# Reshaping a nanobody against a DUF3572 protein

The nanobody covered a largely helical surface of the DUF3572 domain-containing protein from Rhodospirillum rubrum, where nonpolar side chains lay among charged ones.

Target sequence: MAPRSSLTPPDAAQALALRALTEIAGDDDLLGRFLVQTGCGPDALRRRITDPAFLGAVLDFILESDATVTRIALALDVPPGRLATARSLLPGATPEGSP

Starting nanobody, numbered sequentially along its chain: QVQLQESGGGLVQAGGSLRLSCAASGTTSNINLFGWYRQAPGKERELVAGIARIGIASYADSVKSRFTISRDNAKNTVYLQMNSLKPEDTAVYYCAARVSGRDQKTYWGQGTQVTVSS

In silico complex, binder last:
Amino acid sequence: MAPRSSLTPPDAAQALALRALTEIAGDDDLLGRFLVQTGCGPDALRRRITDPAFLGAVLDFILESDATVTRIALALDVPPGRLATARSLLPGATPEGSP
Amino acid sequence: QVQLQESGGGLVQAGGSLRLSCAASGTTSNINLFGWYRQAPGKERELVAGIARIGIASYADSVKSRFTISRDNAKNTVYLQMNSLKPEDTAVYYCAARVSGRDQKTYWGQGTQVTVSS
Repeated sequence: MAPRSSLTPPDAAQALALRALTEIAGDDDLLGRFLVQTGCGPDALRRRITDPAFLGAVLDFILESDATVTRIALALDVPPGRLATARSLLPGATPEGSP
Repeated sequence: QVQLQESGGGLVQAGGSLRLSCAASGTTSNINLFGWYRQAPGKERELVAGIARIGIASYADSVKSRFTISRDNAKNTVYLQMNSLKPEDTAVYYCAARVSGRDQKTYWGQGTQVTVSS
């Protein structure tokens, strides 16, 4: 028995973002804020989870707050820096220094 | 308070399938996230799959495409369909429920043994 798939870095980033979205959806406060900030309705969430650009937006929401980064990283058992790295691998990443 | 009861574990040959169920009872209206975790002897407990009330689900890399989590909100029950089982999937599987609110308390089931023979 050997791992059949090693996820490519972009695939691993999508998987991490989806795990993060699951954590957000399991917290009424975070989910509410995410839906308001993105303008996304609950029905649209389920349709958009296969869209890498949308998964990038999930990470953008998290990365706006150090507190949220810390909380989500702890829940996922990953280093906090992993979330920023994953964001850079998904579409729509804003270059550092952009206003 | 939430009580969780797992069922469906057992012995299965490699390549086989098994379906776990976890029924929640008690004050279940605020369960926002169900999860399946597993712990093999000598290893730390790991998250296998999670599913939010609104249906967003995610999986550990090691089980992606082989396992499917689902929930029946009317029955307050979460399921884990495990296909293409491997000996490394052998573990005690635990159901967990996270309730919303200021405490965000997590409740755990007693666990059900899954053993995959090679």

All structures were computer models, and the effects on binding were predicted from them rather than measured.

## Trial 1: Asn32Gly/Gln104Asn/Lys105Ile

In CDR1, Asn32 touched target Gly26 and hydrogen-bonded to target Asp28. In CDR3, Gln104 hydrogen-bonded to target Asp27 and Arg71, while Lys105 had no stable partner. The modelled interface improved, making this variant the current lead. Gly32 grazed target Ala25 and Gly26, the other new residues made no lasting contact, and binder Ser100 gained a hydrogen bond to the target's Asp28 backbone. The loops may have settled more comfortably.

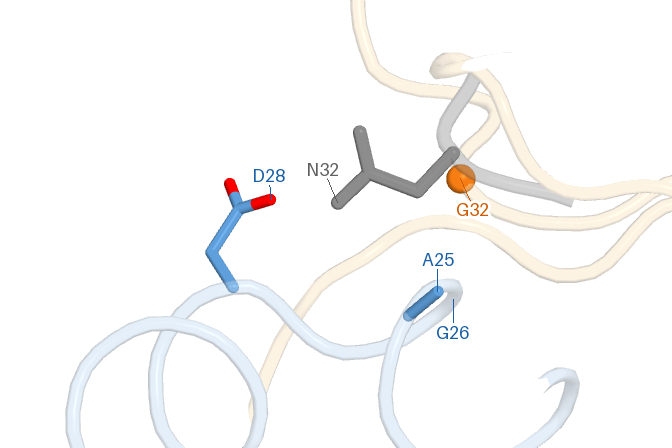
Asn32Gly beside target Ala25, Gly26 and Asp28, with the old side chain gray, the new residue orange and the target blue. These views use one predicted model apiece and draw its polar contacts as dashes; the description keeps to bonds found in a majority of the models.

## Trial 2: Phe34Met/Gly50Ser

Phe34 in CDR1 had no persistent target contact, and Gly50 in CDR2 brushed target Thr22. The pair was expected to help and was kept. Neither position changed its contacts, but binder Leu33 now met target Gly26, suggesting an indirect effect.

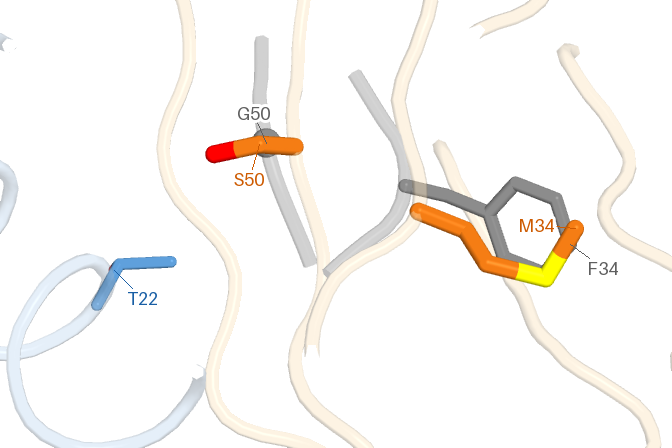
Gly50Ser and Phe34Met with target Thr22.

## Trial 3: Leu33Tyr/Arg98Tyr

Leu33 in CDR1 rested against target Gly26, and Arg98 in CDR3 formed a salt bridge with target Glu23. The modelled interface deteriorated sharply, and the pair was dropped. The variant could not be placed reliably, leaving added bulk and lost charge as possible causes.

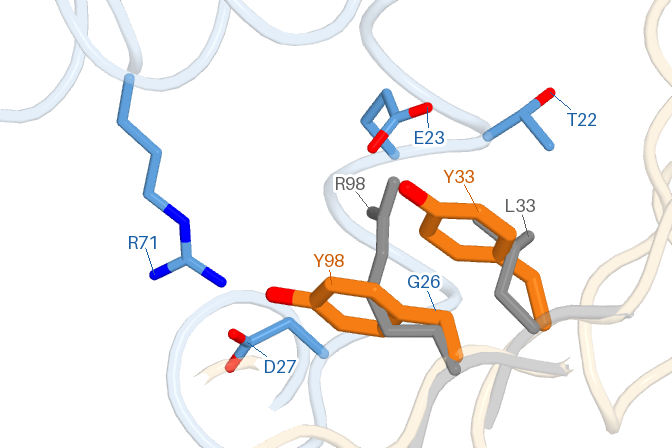
Leu33Tyr/Arg98Tyr laid onto the earlier pose, near target Thr22, Glu23 and Gly26.

## Trial 4: Ser100Asn

Ser100 in CDR3 hydrogen-bonded to the target's Asp28 backbone. Asparagine made essentially no difference to the prediction, so serine stayed. Asn100 kept that bond and engaged the same aspartate further, apparently without net benefit.

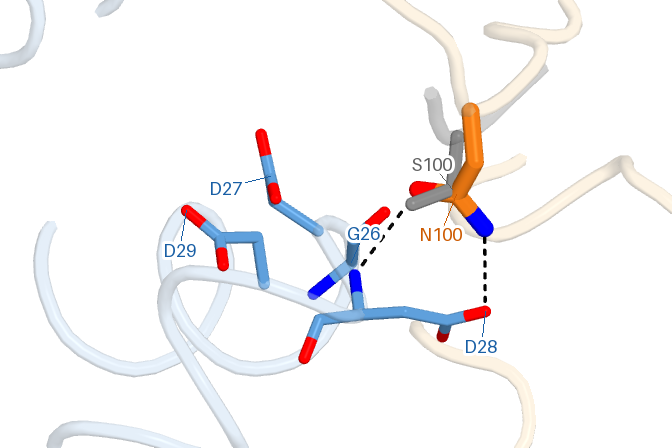
Ser100Asn beside target Gly26 through Asp29.

## Trial 5: Ser58Tyr/Arg98Lys

Ser58 in CDR2 touched target Leu18 and Arg19 and hydrogen-bonded to target Thr22, while Arg98 paired with target Glu23. With both substitutions the modelled interface improved, giving a new current lead. Tyr58 lay across target Ala15, Leu18 and Arg19, and Lys98 preserved the salt bridge. Binder Leu47 also reached target Arg19, and binder Ile56 traded target Thr22 for Ile49. The broad ring plausibly covered the helix better, although its contribution was not isolated.

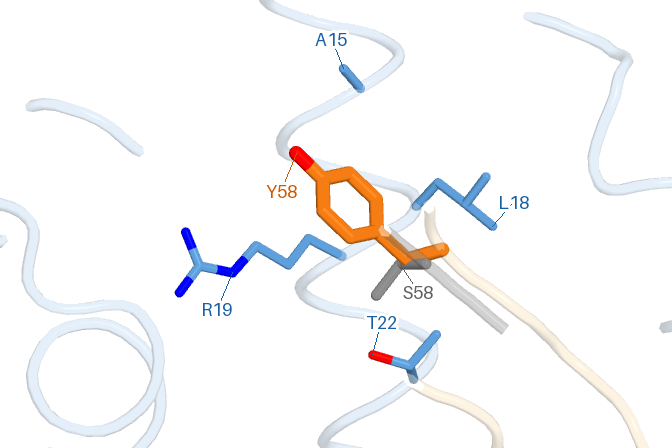
Ser58Tyr with target Ala15, Leu18, Arg19 and Thr22.

## Trial 6: Tyr58Gly/Lys98Arg

Tyr58 covered target Ala15, Leu18 and Arg19, and Lys98 paired with target Glu23. These substitutions were expected to hurt greatly and were discarded. Arg98 retained the salt bridge, but Gly58 offered only a backbone hydrogen bond to target Thr22. Losing the ring's packing was the likelier cause.

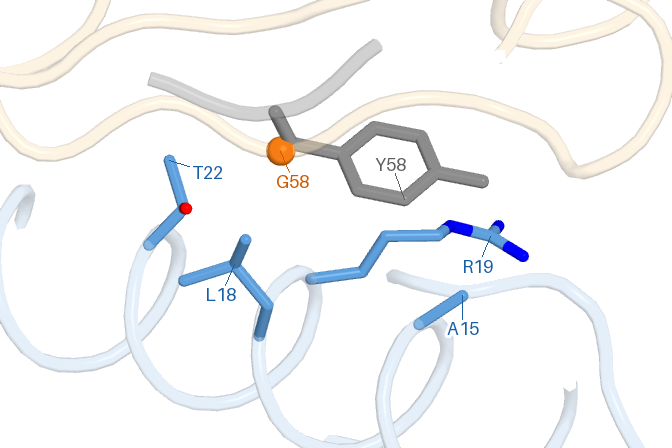
Tyr58Gly with target Ala15, Leu18, Arg19 and Thr22.

## Trial 7: Gly32Pro/Ile54Thr/Ser100Thr

Gly32 skimmed target Ala25 and Gly26, and Ser100 bonded to target Asp28. Ile54 in CDR2 nestled against target Ala25 and Leu31, its backbone bonding to target Arg46. The modelled interface deteriorated severely, so the current lead stood. Pro32 pressed against target Gly26, but Thr54 made only glancing contacts and Thr100 disengaged. Reduced nonpolar packing or a stiffened CDR1 could each have contributed.

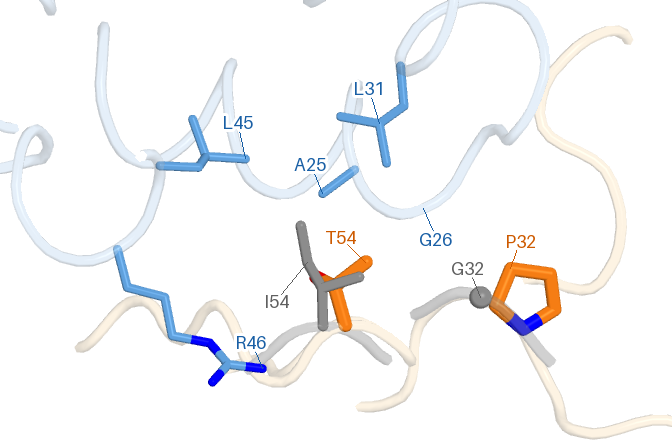
Ile54Thr and Gly32Pro near target Ala25, Gly26, Leu31 and Arg46.

## Trial 8: Gly32Asn

Gly32, in light contact with target Ala25 and Gly26, reverted to asparagine. This alone was expected to hurt badly, and glycine was retained. Asn32 regained its hydrogen bond to target Asp28, but binder Ile56 lost target Arg46 and binder Gly101 lost its bond to target Asp27. A side chain here probably disturbed the seating of the other loops.

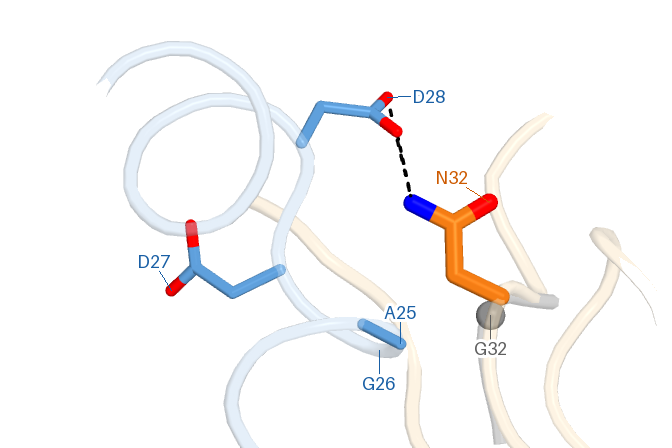
Gly32Asn beside target Ala25 through Asp28.

## Trial 9: Asn30Ile/Gly101Arg

Asn30 in CDR1 grazed target Asp28, and the backbone of Gly101 in CDR3 bonded to target Asp27. The modelled interface deteriorated, and neither substitution was kept. Ile30 found no partner, while Arg101 only brushed target Asp27 and Asp29. Despite its complementary charge, arginine seemingly fitted too poorly to form a salt bridge.

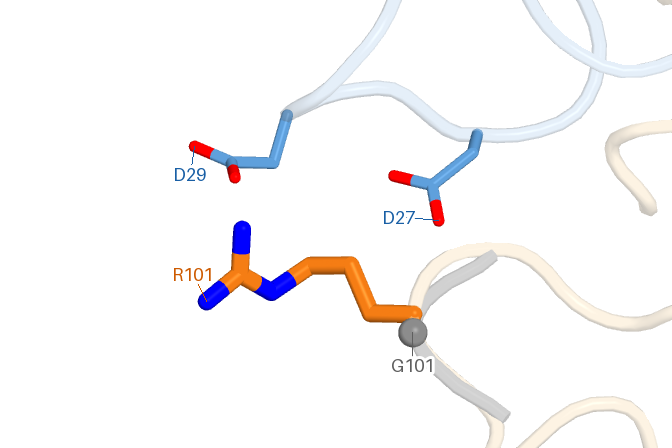
Gly101Arg near target Asp27 and Asp29.

## Trial 10: Gly32Tyr/Asn104Thr

Gly32 lightly touched target Ala25 and Gly26, as Asn104 did target Leu74. A large deterioration of the modelled interface ruled the pair out. Tyr32 leaned on target Ala25 and Gly26 and hydrogen-bonded to target Glu23, while Thr104 lost contact. Binder Ile56 again let go of target Arg46, consistent with bulk at position 32 displacing neighbouring contacts.

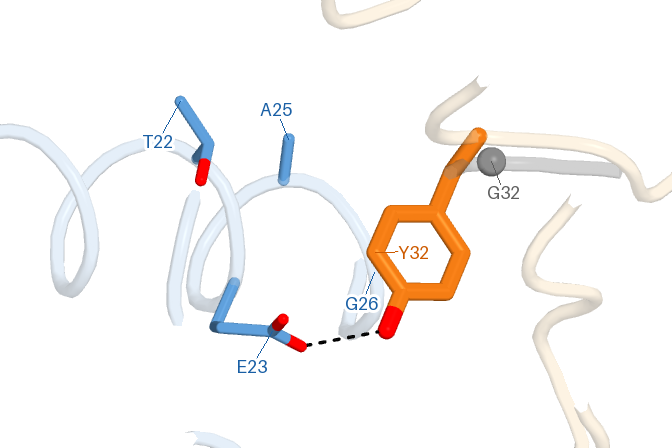
Gly32Tyr with target Thr22, Glu23, Ala25 and Gly26.

## Trial 11: Ile56Pro/Gly101Lys/Asp103Glu

Ile56 in CDR2 sat among target Leu21, Leu45, Arg46 and Ile49. In CDR3, Gly101 bonded to target Asp27, and Asp103 formed a salt bridge with target Arg71. The combination was expected to hurt substantially and was rejected. Pro56 exchanged target Arg46 and Ile49 for Thr22 and Ala25, Lys101 merely grazed target Asp28, and Glu103 lost the salt bridge. Any of these changes might have mattered.

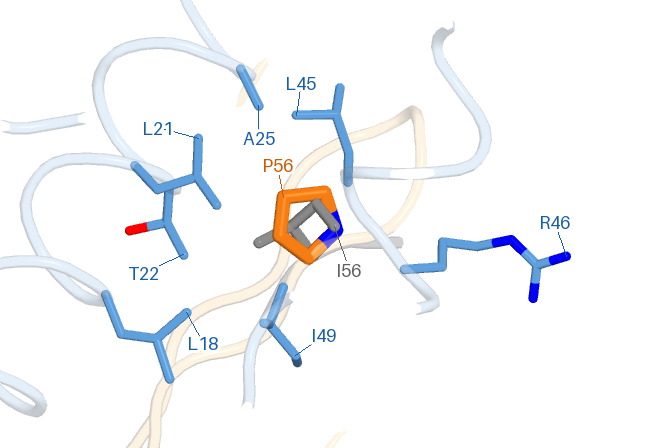
Ile56Pro among target Leu21, Thr22, Ala25, Leu45, Arg46 and Ile49.

## Trial 12: Gly101Thr

Gly101 reached target Asp27 through a backbone hydrogen bond. Threonine improved the modelled interface and joined the current lead. Thr101 fitted against target Glu23 and Gly26 and hydrogen-bonded to the target backbone at Glu23, Gly26 and Asp27, as well as to target Arg71. Its short, branched, hydroxyl-bearing side chain probably suited the exposed backbone at this helix end, outweighing the loss of binder Ser100's bond to target Asp28.

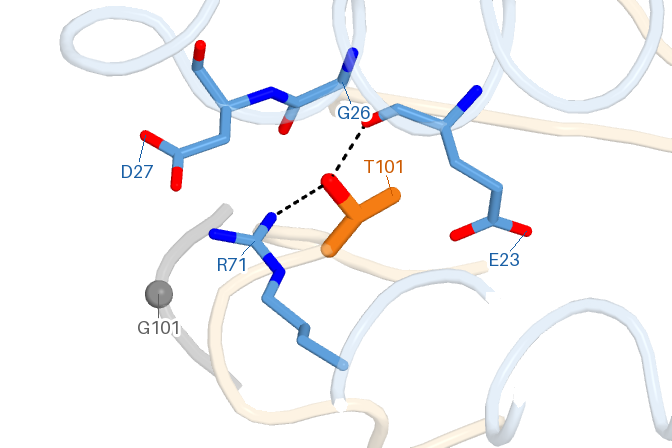
Gly101Thr with target Glu23, Gly26, Asp27 and Arg71, the old binder laid onto the new pose.

## Trial 13: Arg102Gly/Asn104Glu

In CDR3, Arg102 formed a salt bridge with target Asp27, and Asn104 rested on target Ala75. The substitutions were expected to hurt and were not adopted. Gly102 offered target Asp27 only a backbone bond, and Glu104 paired with target Arg71 but approached the like-charged Asp27. Less favorable electrostatics, together with a partial loss of binder Thr101's network, may explain the result.

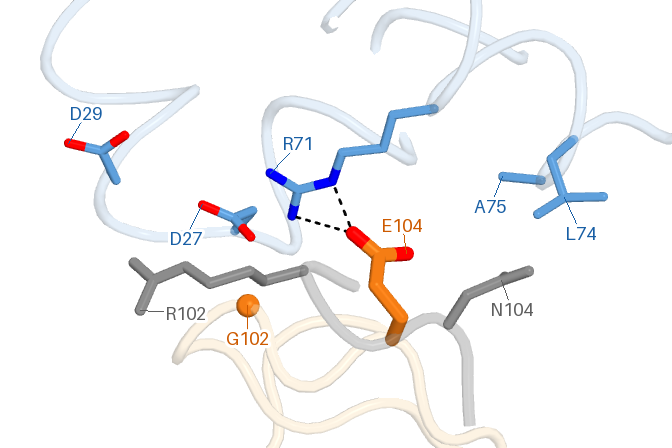
Arg102Gly/Asn104Glu near target Asp27, Arg71 and Ala75.

## Trial 14: Gly55Ala

Gly55 in CDR2 lay just within reach of target Arg46. Adding a methyl group made the modelled interface deteriorate, so glycine stayed. Ala55 made the same faint contact, which offered no local explanation. Binder Thr101 lost its bonds to target Glu23 and Gly26, hinting at a wider shift.

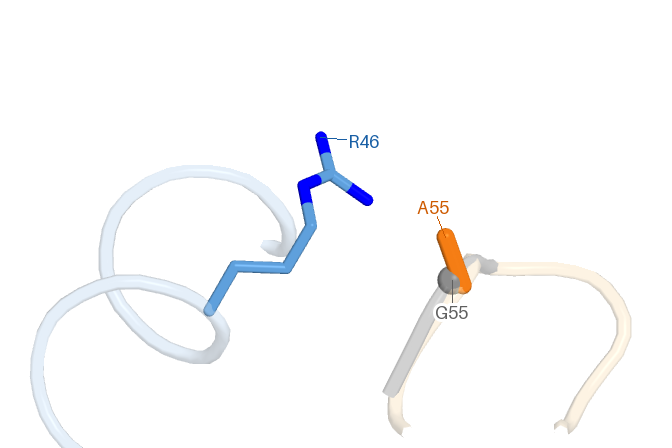
Gly55Ala beside target Arg46.

## Trial 15: Leu33Tyr

Leu33 now lay against target Thr22. Tyrosine was expected to hurt severely and was rejected. As in trial 3, no dependable binding geometry emerged, this time without any change at position 98. The ring was probably too large for the site.

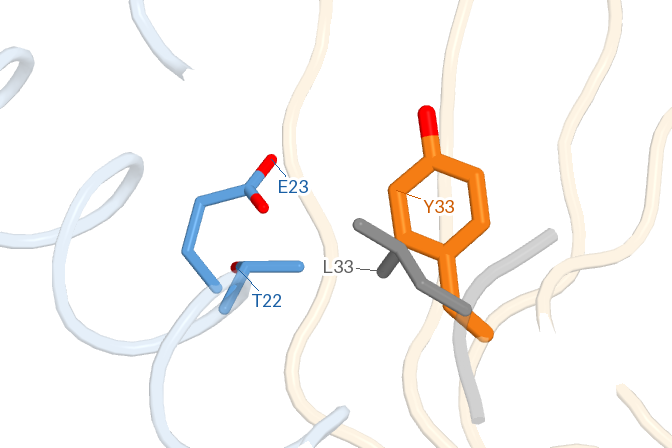
Leu33Tyr with target Thr22 and Glu23.

## Trial 16: Gly32Tyr/Tyr58Leu

Gly32 skirted target Ala25 and Gly26, while Tyr58 spanned target Ala15, Leu18 and Arg19. The modelled interface deteriorated greatly, leaving the current lead unchanged. The variant's placement was too uncertain to assign contacts. Crowding at position 32 was plausible, so leucine could not be judged separately.

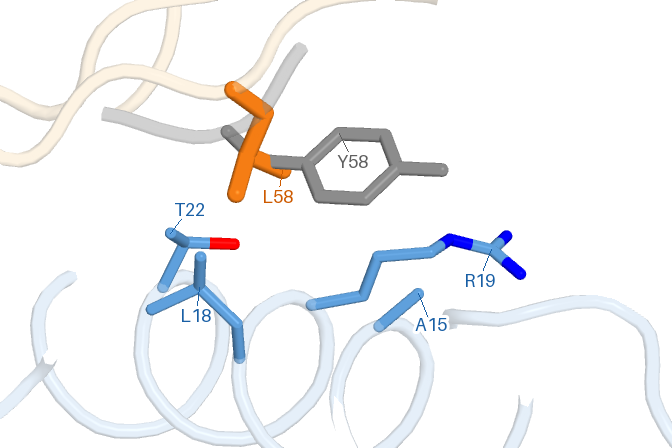
Tyr58Leu with target Ala15, Leu18, Arg19 and Thr22.

## Trial 17: Tyr58Asn/Thr101Ser

Tyr58 covered target Ala15, Leu18 and Arg19, and Thr101 engaged target Glu23, Gly26, Asp27 and Arg71. Together the substitutions were expected to hurt greatly, and both were dropped. Asn58 touched target Arg19 and Thr22, while Ser101 only skimmed target Asp27 and Arg71. Threonine's methyl group may have helped position its hydroxyl, though losing the ring could also have unsettled the interface.

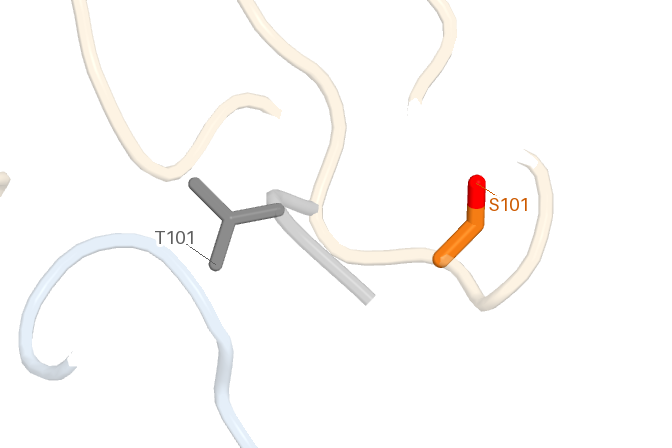
Thr101Ser, with the old binder laid onto the new pose and no target residue close enough to draw.

## The resulting design

The best design came from trial 12 and carried Asn32Gly/Phe34Met/Gly50Ser/Ser58Tyr/Arg98Lys/Gly101Thr/Gln104Asn/Lys105Ile. Its interface was confidently modelled and greatly improved over the start.

Final sequence: QVQLQESGGGLVQAGGSLRLSCAASGTTSNIGLMGWYRQAPGKERELVASIARIGIAYYADSVKSRFTISRDNAKNTVYLQMNSLKPEDTAVYYCAAKVSTRDNITYWGQGTQVTVSS

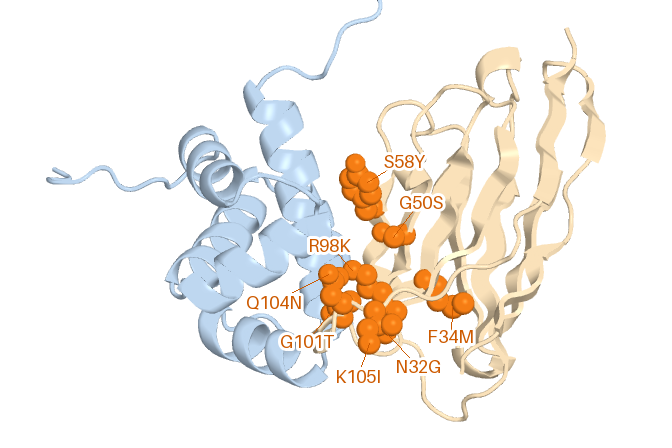
The final complex, with the target pale blue, the binder pale orange and the substituted side chains as orange spheres.

## What this target wants from a binder

The predictions favored nonpolar coverage from CDR2: Ile54 against target Ala25 and Leu31, Ile56 among target Leu21, Leu45 and Ile49, and aromatic Tyr58 over target Ala15, Leu18 and Arg19. In CDR3 they favored small, polar Thr101 against the target backbone, with positive residues at 98 and 102 facing target Glu23 and Asp27. Of these preferences, only Thr101 was isolated by a single substitution.

The predictions also favored keeping glycine at binder positions 32 and 55, and avoiding tyrosine at 33 and, less certainly, long basic side chains at 101. A new hydrogen bond was not enough in itself, because its predicted value depended on how the rest of the interface responded.